Single mutations in a nanobody modelled against a Devosia ACT domain-containing protein

The target is an ACT domain-containing protein from an unclassified Devosia, and the sequence used may be only one domain of it. The site spans a helix, the loop and strand that follow it, and a second loop nearby. The binder is a 124-residue nanobody, numbered sequentially along its chain rather than by an antibody scheme. All structures and outcomes here are computed, and none has been checked by experiment.

Target sequence: MPADVVVSNNLSEKFTVIEVSGLDRTGLLHSLTREISDLNLTIGSAHIGTYGEKAVDVFYVTDLTGQKIASKPRQRKIHAALLDVFNPKPVEERAKAVNS

Starting nanobody: QVQLQESGGGLVQAGGSLRLSCAASGRTFSIKFMGWFRQAPGKEREFVATVNRRRGSVVYADFVKGRFTLSRDNAKNMVYLQMNSLKPEDTAVYYCGAIALERSGNTLSTRTYWGQGTQVTVSS

Computed backbone of the complex, before any changes:
Amino acid sequence: MPADVVVSNNLSEKFTVIEVSGLDRTGLLHSLTREISDLNLTIGSAHIGTYGEKAVDVFYVTDLTGQKIASKPRQRKIHAALLDVFNPKPVEERAKAVNS
Amino acid sequence: QVQLQESGGGLVQAGGSLRLSCAASGRTFSIKFMGWFRQAPGKEREFVATVNRRRGSVVYADFVKGRFTLSRDNAKNMVYLQMNSLKPEDTAVYYCGAIALERSGNTLSTRTYWGQGTQVTVSS
Repeated sequence: MPADVVVSNNLSEKFTVIEVSGLDRTGLLHSLTREISDLNLTIGSAHIGTYGEKAVDVFYVTDLTGQKIASKPRQRKIHAALLDVFNPKPVEERAKAVNS
Repeated sequence: QVQLQESGGGLVQAGGSLRLSCAASGRTFSIKFMGWFRQAPGKEREFVATVNRRRGSVVYADFVKGRFTLSRDNAKNMVYLQMNSLKPEDTAVYYCGAIALERSGNTLSTRTYWGQGTQVTVSS
């Protein structure tokens, strides 16, 4: 089952809406929320759904100042980072990642 | 649930420095971000600086321009705001804020916890 991430600014006046779907697994939600936090996003609300083996989660997010994510480059970074949660990197690559 | 205690505010002359401290207690494991906001009389509360507790990265408001430095001590659940080159326009009540991720069933949300605030007054 392919993973999918959709980032939209057209579904809410206050929030950027992120829909994530893919094969469910132990720890998936924790990994998704950890990544969202690592991107300096605040979850206003989210709905967590499981339909058989498929996870479908919808996150309503802002930046740390409470605003939507208007930057297209930042939206693309969010999209890529969350898609990667379904294809986790080797442990050694994560250990080399730059942290601030 | 989460309680915040600020300290370090006071009166200082323009160009001076202050160091604000904030300690978090209670259910601190859920806190994702900690930082500082400020509110001058007649204005809305505005963002100053926030640190990502896991990553350690800090986001500053544009007006800070390198004058303030936010640091953390996760072992003590503390954040500190070193405020240098203070200007009269920095006069405000400074609030420590903690942004926590909380779950209820199939719903997630964040909650922001606030301290009581500490007054910073910068005289010209």

At the outset, the nanobody's CDR1 sits by the end of the target helix, and CDR2 faces target Arg34, Ser37, Asp38 and Asn40. CDR3 runs along the strand, making backbone hydrogen bonds to target Ile43, Ala46 and Ile48. Each round applies one mutation to the template, meaning the best design so far, and compares the two.

In round 1, p.Phe33Leu in CDR1 is computed to be strongly unfavorable. Binder Phe33 rests against target Ser37, Asn40, Leu41 and Leu64, bridging the helix end and both loops. With leucine, the complex cannot be modelled reliably. Leucine is still hydrophobic, so the inference is that this surface needs the size or flat face of the ring. The template is unchanged.

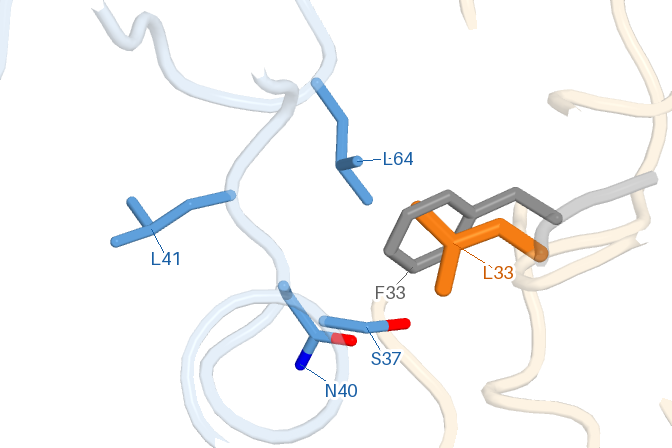
Binder p.Phe33Leu beside target Ser37, Asn40, Leu41 and Leu64, with the old side chain in gray, the new one in orange and target residues in blue. Here and below, any dashes link polar atoms that lie close in one sampled model; the text counts only contacts that most of the models share.

Round 2 introduces p.Thr110His in CDR3, and computed binding goes up sharply. Like threonine, histidine packs against target Thr42 and Ile43, pairs its backbone with that of Ile43, and makes a further hydrogen bond to the Ile43 backbone. Elsewhere, binder Leu101 loses its packing with target Ile43, and binder Asn106 its packing with target Ile48. These contacts do not explain the gain, although the imidazole ring may fit the strand edge better. This variant becomes the template.

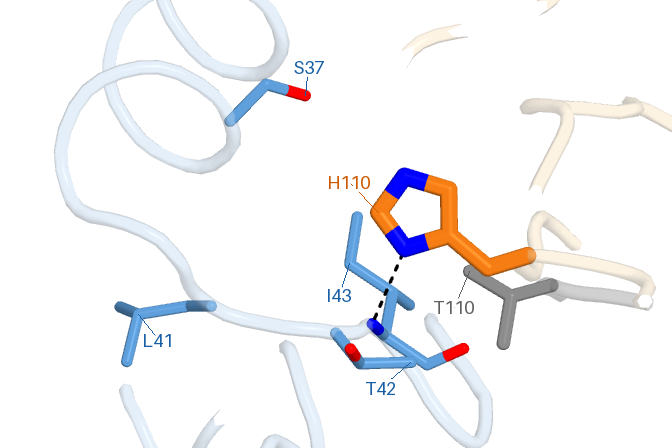
Binder p.Thr110His with target Ser37, Leu41, Thr42 and Ile43.

In round 3, p.His110Ala is predicted to be harmful. Alanine keeps the backbone pairing with target Ile43 but loses the extra hydrogen bond and the packing on Thr42 and Ile43. The two contacts lost in round 2 return, and binder Phe33 gains one with target Leu41, without making up the difference. Backbone pairing alone apparently cannot match what histidine offers, and His110 stays.

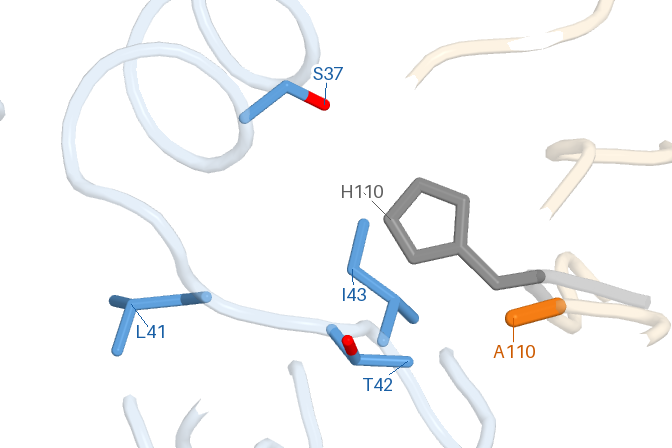
Binder p.His110Ala with target Ser37, Leu41, Thr42 and Ile43.

Round 4 applies p.Phe33Leu to the His110 template, and computed binding falls steeply. The phenyl ring here lies against target Ser37, Asn40 and Leu64, and replacing it again leaves no trustworthy binding mode. The improvement in CDR3 does not seem to relieve the dependence on this CDR1 residue, so Phe33 is retained.

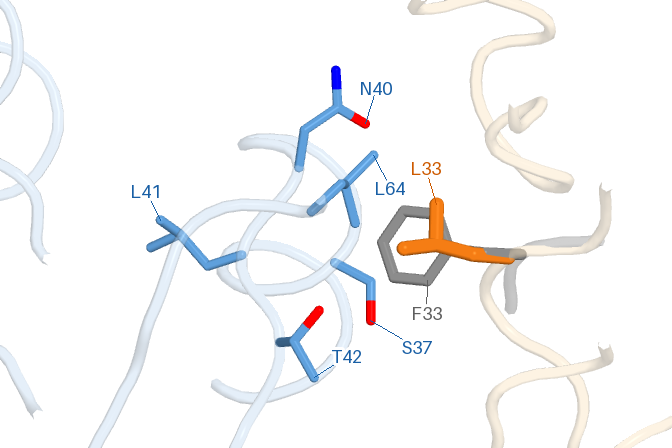
Binder p.Phe33Leu, laid onto the template's pose, with target Ser37, Asn40, Leu41, Thr42 and Leu64.

The mutation in round 5, p.His110Tyr, is computed to be unfavorable. Tyrosine preserves the packing on target Thr42 and Ile43 and the backbone pairing, but lacks the additional hydrogen bond to Ile43. Its hydroxyl may lie too far out to serve the same partner. Threonine makes that bond and still fares much worse than histidine, so the advantage probably depends on ring shape and polar group placement together. The template keeps His110.

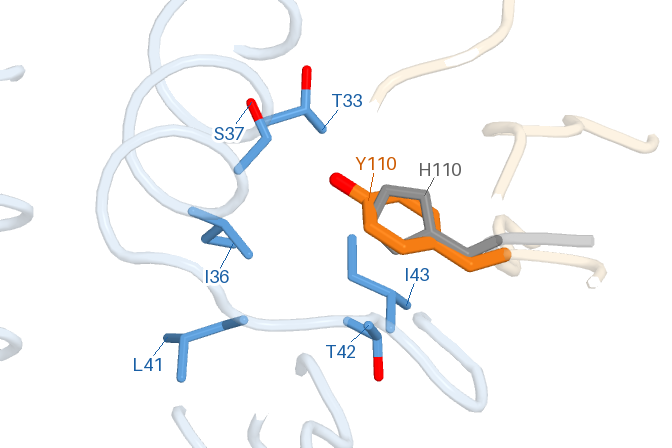
Binder p.His110Tyr with target Thr33, Ile36, Ser37, Leu41, Thr42 and Ile43.

In round 6, p.Leu101Phe in CDR3 is predicted to be harmless, though it brings no benefit. Both side chains lean on Thr33 of the target helix, and the larger ring finds no new partner. The position appears to have room for either hydrophobic shape. Leu101 remains in the template.

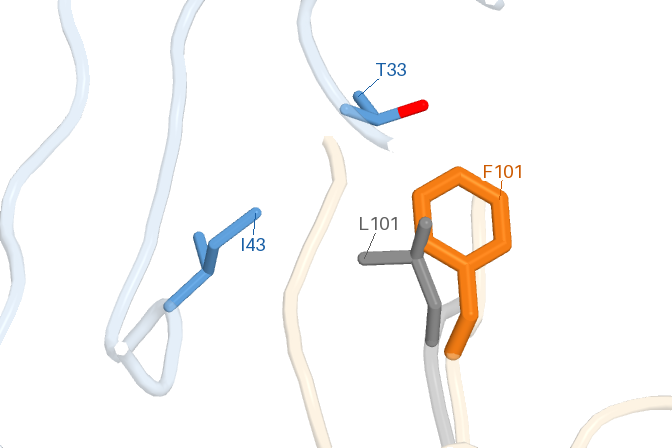
Binder p.Leu101Phe with target Thr33 and Ile43.

Round 7 makes p.Leu108Tyr in CDR3, and computed binding is essentially unchanged. Leucine fills a hydrophobic patch of target Leu29, Ile43, Ala46 and Ile48, and its backbone hydrogen-bonds to Ala46. Tyrosine instead packs on target Leu29 and Thr33 and gives up that bond. The backbone bond from binder Asn106 to target Ile48 also goes, as does the contact of binder Val59 with target Leu64. In exchange, binder Thr107 hydrogen-bonds to the target Ala46 backbone, binder His110 bonds to target Ser37, and binder Arg54 packs on target Asp38. The gains and losses seem to cancel, and the mutation is not carried forward.

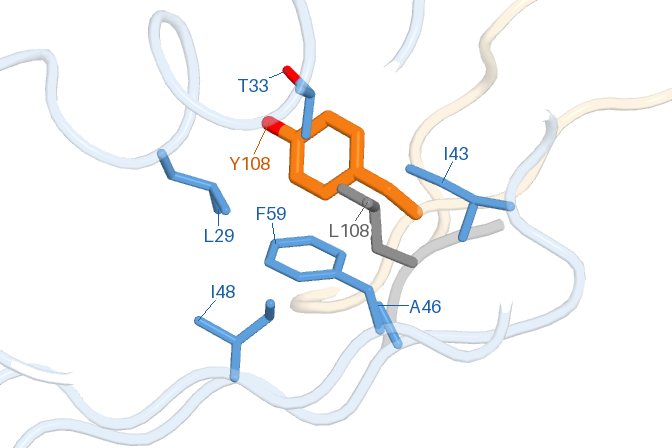
Binder p.Leu108Tyr with target Leu29, Thr33, Ile43, Ala46, Ile48 and Phe59.

In round 8, p.Leu108Ile is computed to be neutral. Isoleucine keeps the backbone bond to target Ala46 and the packing on Leu29 and Ile48, but no longer packs on Ile43 or Ala46. Binder Leu101 also loses its contact with target Thr33. A differently branched side chain of the same size appears to cover the patch adequately. The template is left as it is.

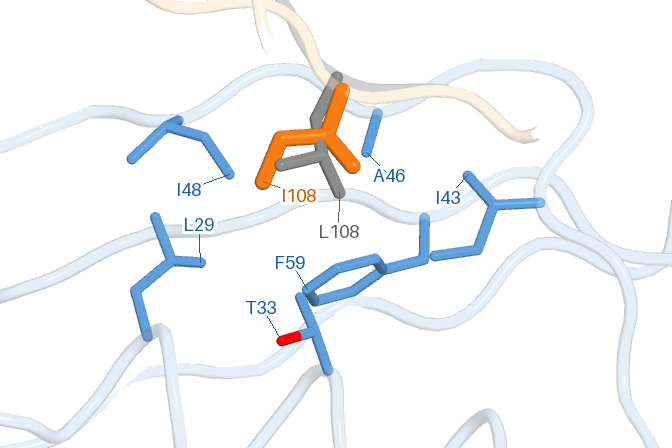
Binder p.Leu108Ile with target Leu29, Thr33, Ile43, Ala46, Ile48 and Phe59.

With p.Leu108Gly in round 9, computed binding drops heavily. The leucine's contacts with target Leu29, Ile43, Ala46 and Ile48 give way to a complex too uncertain to interpret. Glycine has no side chain to bury and makes the loop more flexible, and either could be responsible. Since tyrosine and isoleucine are tolerated, the position seems to need nonpolar bulk more than an exact shape. Leu108 is kept.

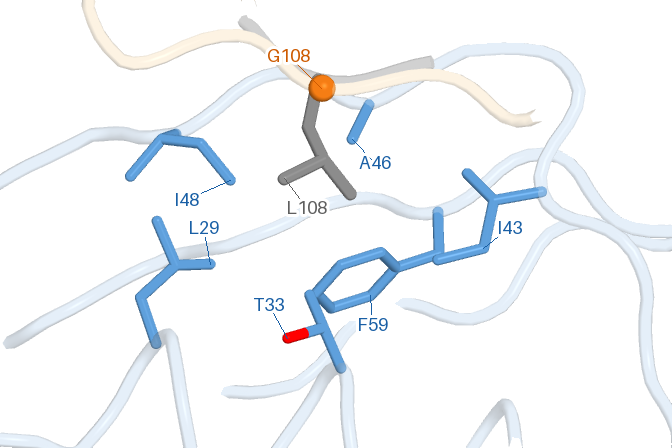
Binder p.Leu108Gly with target Leu29, Thr33, Ile43, Ala46, Ile48 and Phe59.

In round 10, p.Thr107Leu in CDR3 is predicted to make little difference. Threonine only grazes target Ala46 and His47, whereas leucine packs against His47, and binder Asn106 regains its packing with target Ile48. Neighboring side chains in an extended segment point opposite ways, so this one probably faces away from the patch under binder Leu108, where extra contact may be worth little. The template keeps Thr107.

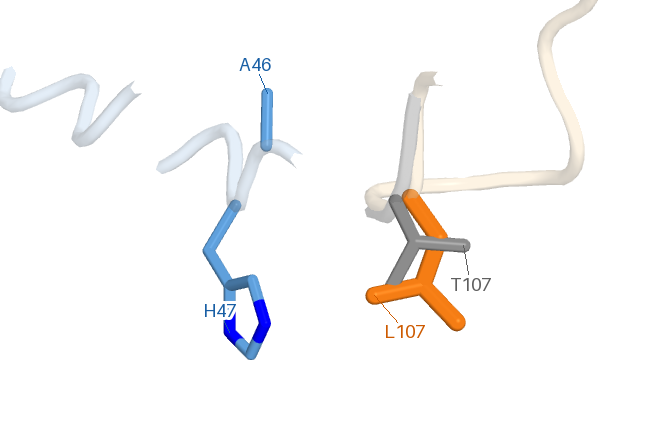
Binder p.Thr107Leu with target Ala46 and His47.

Round 11 brings p.Arg54Leu in CDR2, which is predicted to be very harmful. The arginine forms a salt bridge with target Asp38 while lying against the like-charged target Arg34. Leucine keeps the packing on Arg34 and removes that potential repulsion, but the salt bridge is gone, along with the hydrogen bond from binder Asn52 to target Asn40. The charge pair apparently outweighs the cost of the nearby positive charge, and Arg54 stays.

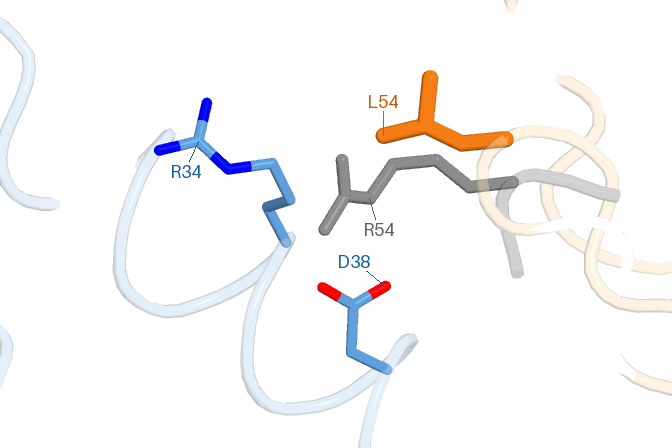
Binder p.Arg54Leu with target Arg34 and Asp38.

In round 12, p.Arg54Trp is computed to be highly unfavorable. Tryptophan makes only glancing contact with target Arg34 and Asp38, so both the salt bridge and the packing are lost. An indole can stack against arginine, but no such close contact forms here. Both uncharged replacements point to the pairing with Asp38 as the likely need at this position. The template is unchanged.

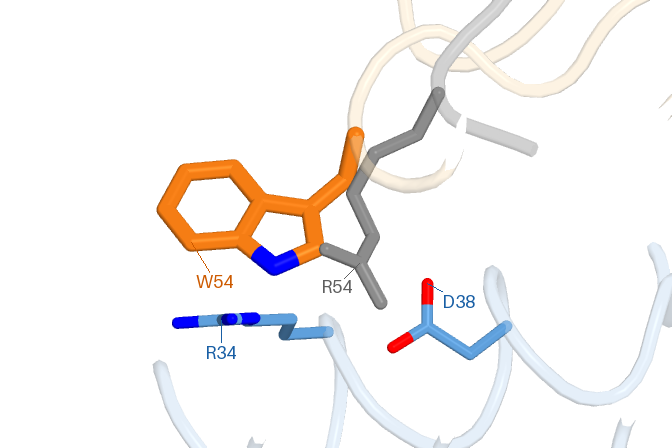
Binder p.Arg54Trp with target Arg34 and Asp38.

Round 13 makes p.Arg55Trp in CDR2, and computed binding goes down by a wide margin. Arginine simply packs against target Asp38. Tryptophan does so too, adds a hydrogen bond to it, and reaches Val98 near the target's C-terminus. The added contacts do not account for the loss. A positive charge near Asp38 may help even without a salt bridge, or the rigid ring may suit the loop poorly. Arg55 is retained.

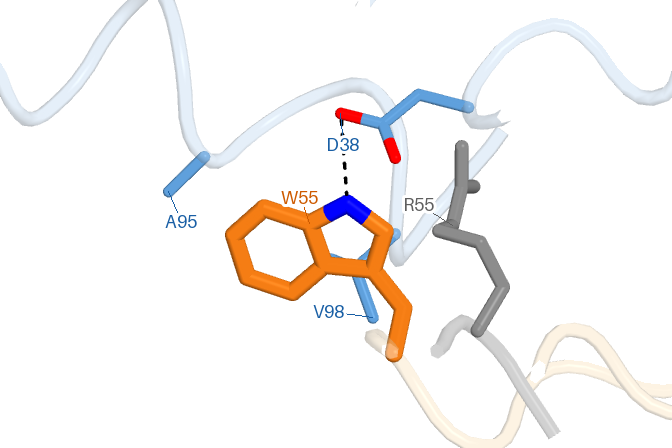
Binder p.Arg55Trp with target Asp38, Ala95 and Val98.

In round 14, p.Lys32Asn in CDR1 is predicted to be helpful. Lysine merely brushes target Ser37, whereas asparagine packs against it, and the adjacent binder Phe33 gains contact with target Thr42. A shorter, neutral side chain plausibly lets CDR1 settle more closely on the end of the helix. This variant, with Asn32 and His110, becomes the template.

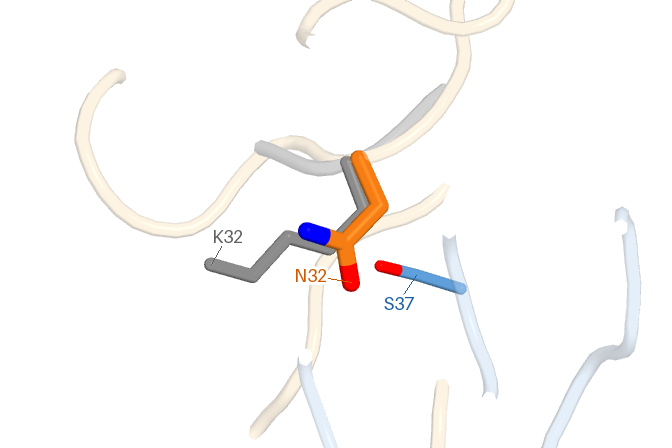
Binder p.Lys32Asn with target Ser37.

For p.Arg103Asn in CDR3, in round 15, computed binding stays about level. Arginine lies at the fringe of target Leu29 and Ile48, and asparagine has no persistent contact with the target. Binder Asn106 loses its backbone bond to target Ile48, and binder Leu108 stops packing on that residue. This end of the interface appears able to loosen at little cost. The mutation is not adopted.

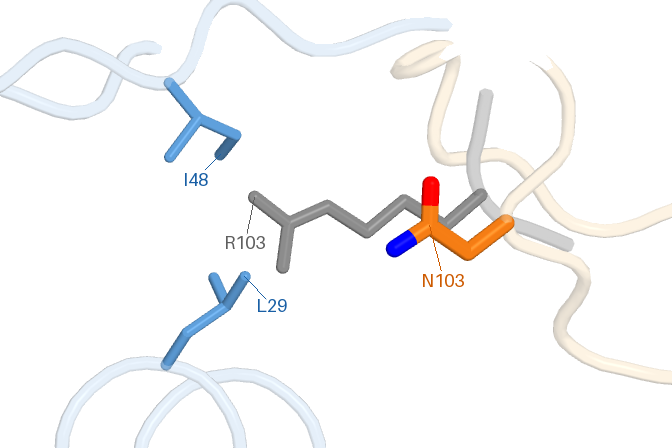
Binder p.Arg103Asn with target Leu29 and Ile48.

In round 16, p.Ser109Asn in CDR3 is predicted to be neither helpful nor harmful. Serine and asparagine both skim target Ile43, Gly44 and Ser45, and the one new contact is between binder Arg103 and target Leu29. Neither polar side chain engages the strand closely, which probably explains the indifference. The template keeps Ser109.

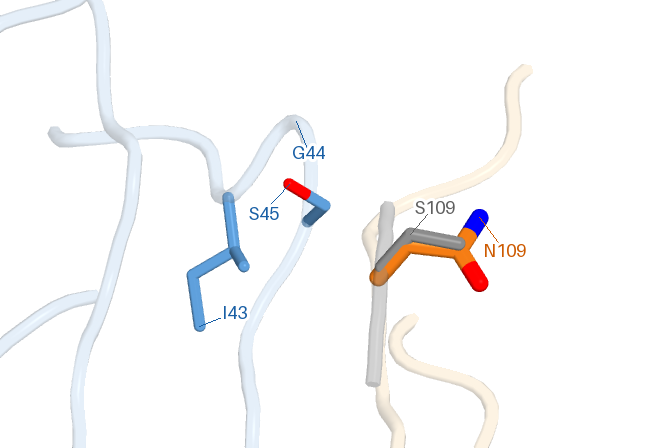
Binder p.Ser109Asn with target Ile43, Gly44 and Ser45.

The best design overall is the round 14 template, carrying p.Lys32Asn and p.Thr110His. Its computed binding is far better than that of the starting nanobody, and its interface is modelled with confidence.

Final nanobody: QVQLQESGGGLVQAGGSLRLSCAASGRTFSINFMGWFRQAPGKEREFVATVNRRRGSVVYADFVKGRFTLSRDNAKNMVYLQMNSLKPEDTAVYYCGAIALERSGNTLSHRTYWGQGTQVTVSS

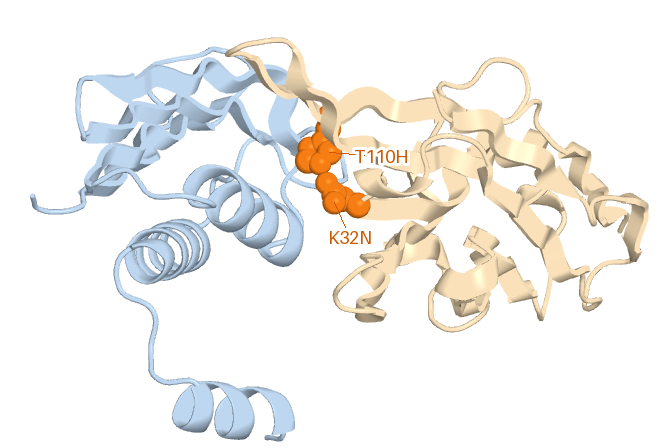
The whole final complex, with the target in pale blue, the binder in pale orange and the side chains of binder Asn32 and His110 as orange spheres.

Against this target, the predictions favor a binder that holds the helix and the strand edge together. On the helix side, they favor phenylalanine at binder position 33, spanning target Ser37 through Leu64 by way of the Asn40 loop, with a compact asparagine beside it at 32. They also favor arginines at binder positions 54 and 55, the first forming a salt bridge with target Asp38. Along the strand, they favor histidine at binder position 110, packed on target Thr42 and Ile43 and hydrogen-bonded to the Ile43 backbone. Binder position 108 calls for a substantial nonpolar or aromatic side chain on the patch around target Leu29.

Binder positions 101, 103, 107 and 109 each tolerate the one substitution tried, with no predicted gain. The changes to avoid are shrinking Phe33 to leucine, stripping the side chain from Leu108, replacing His110 with threonine, alanine or tyrosine, and trading either CDR2 arginine at 54 or 55 for a hydrophobic residue, even one that adds contacts.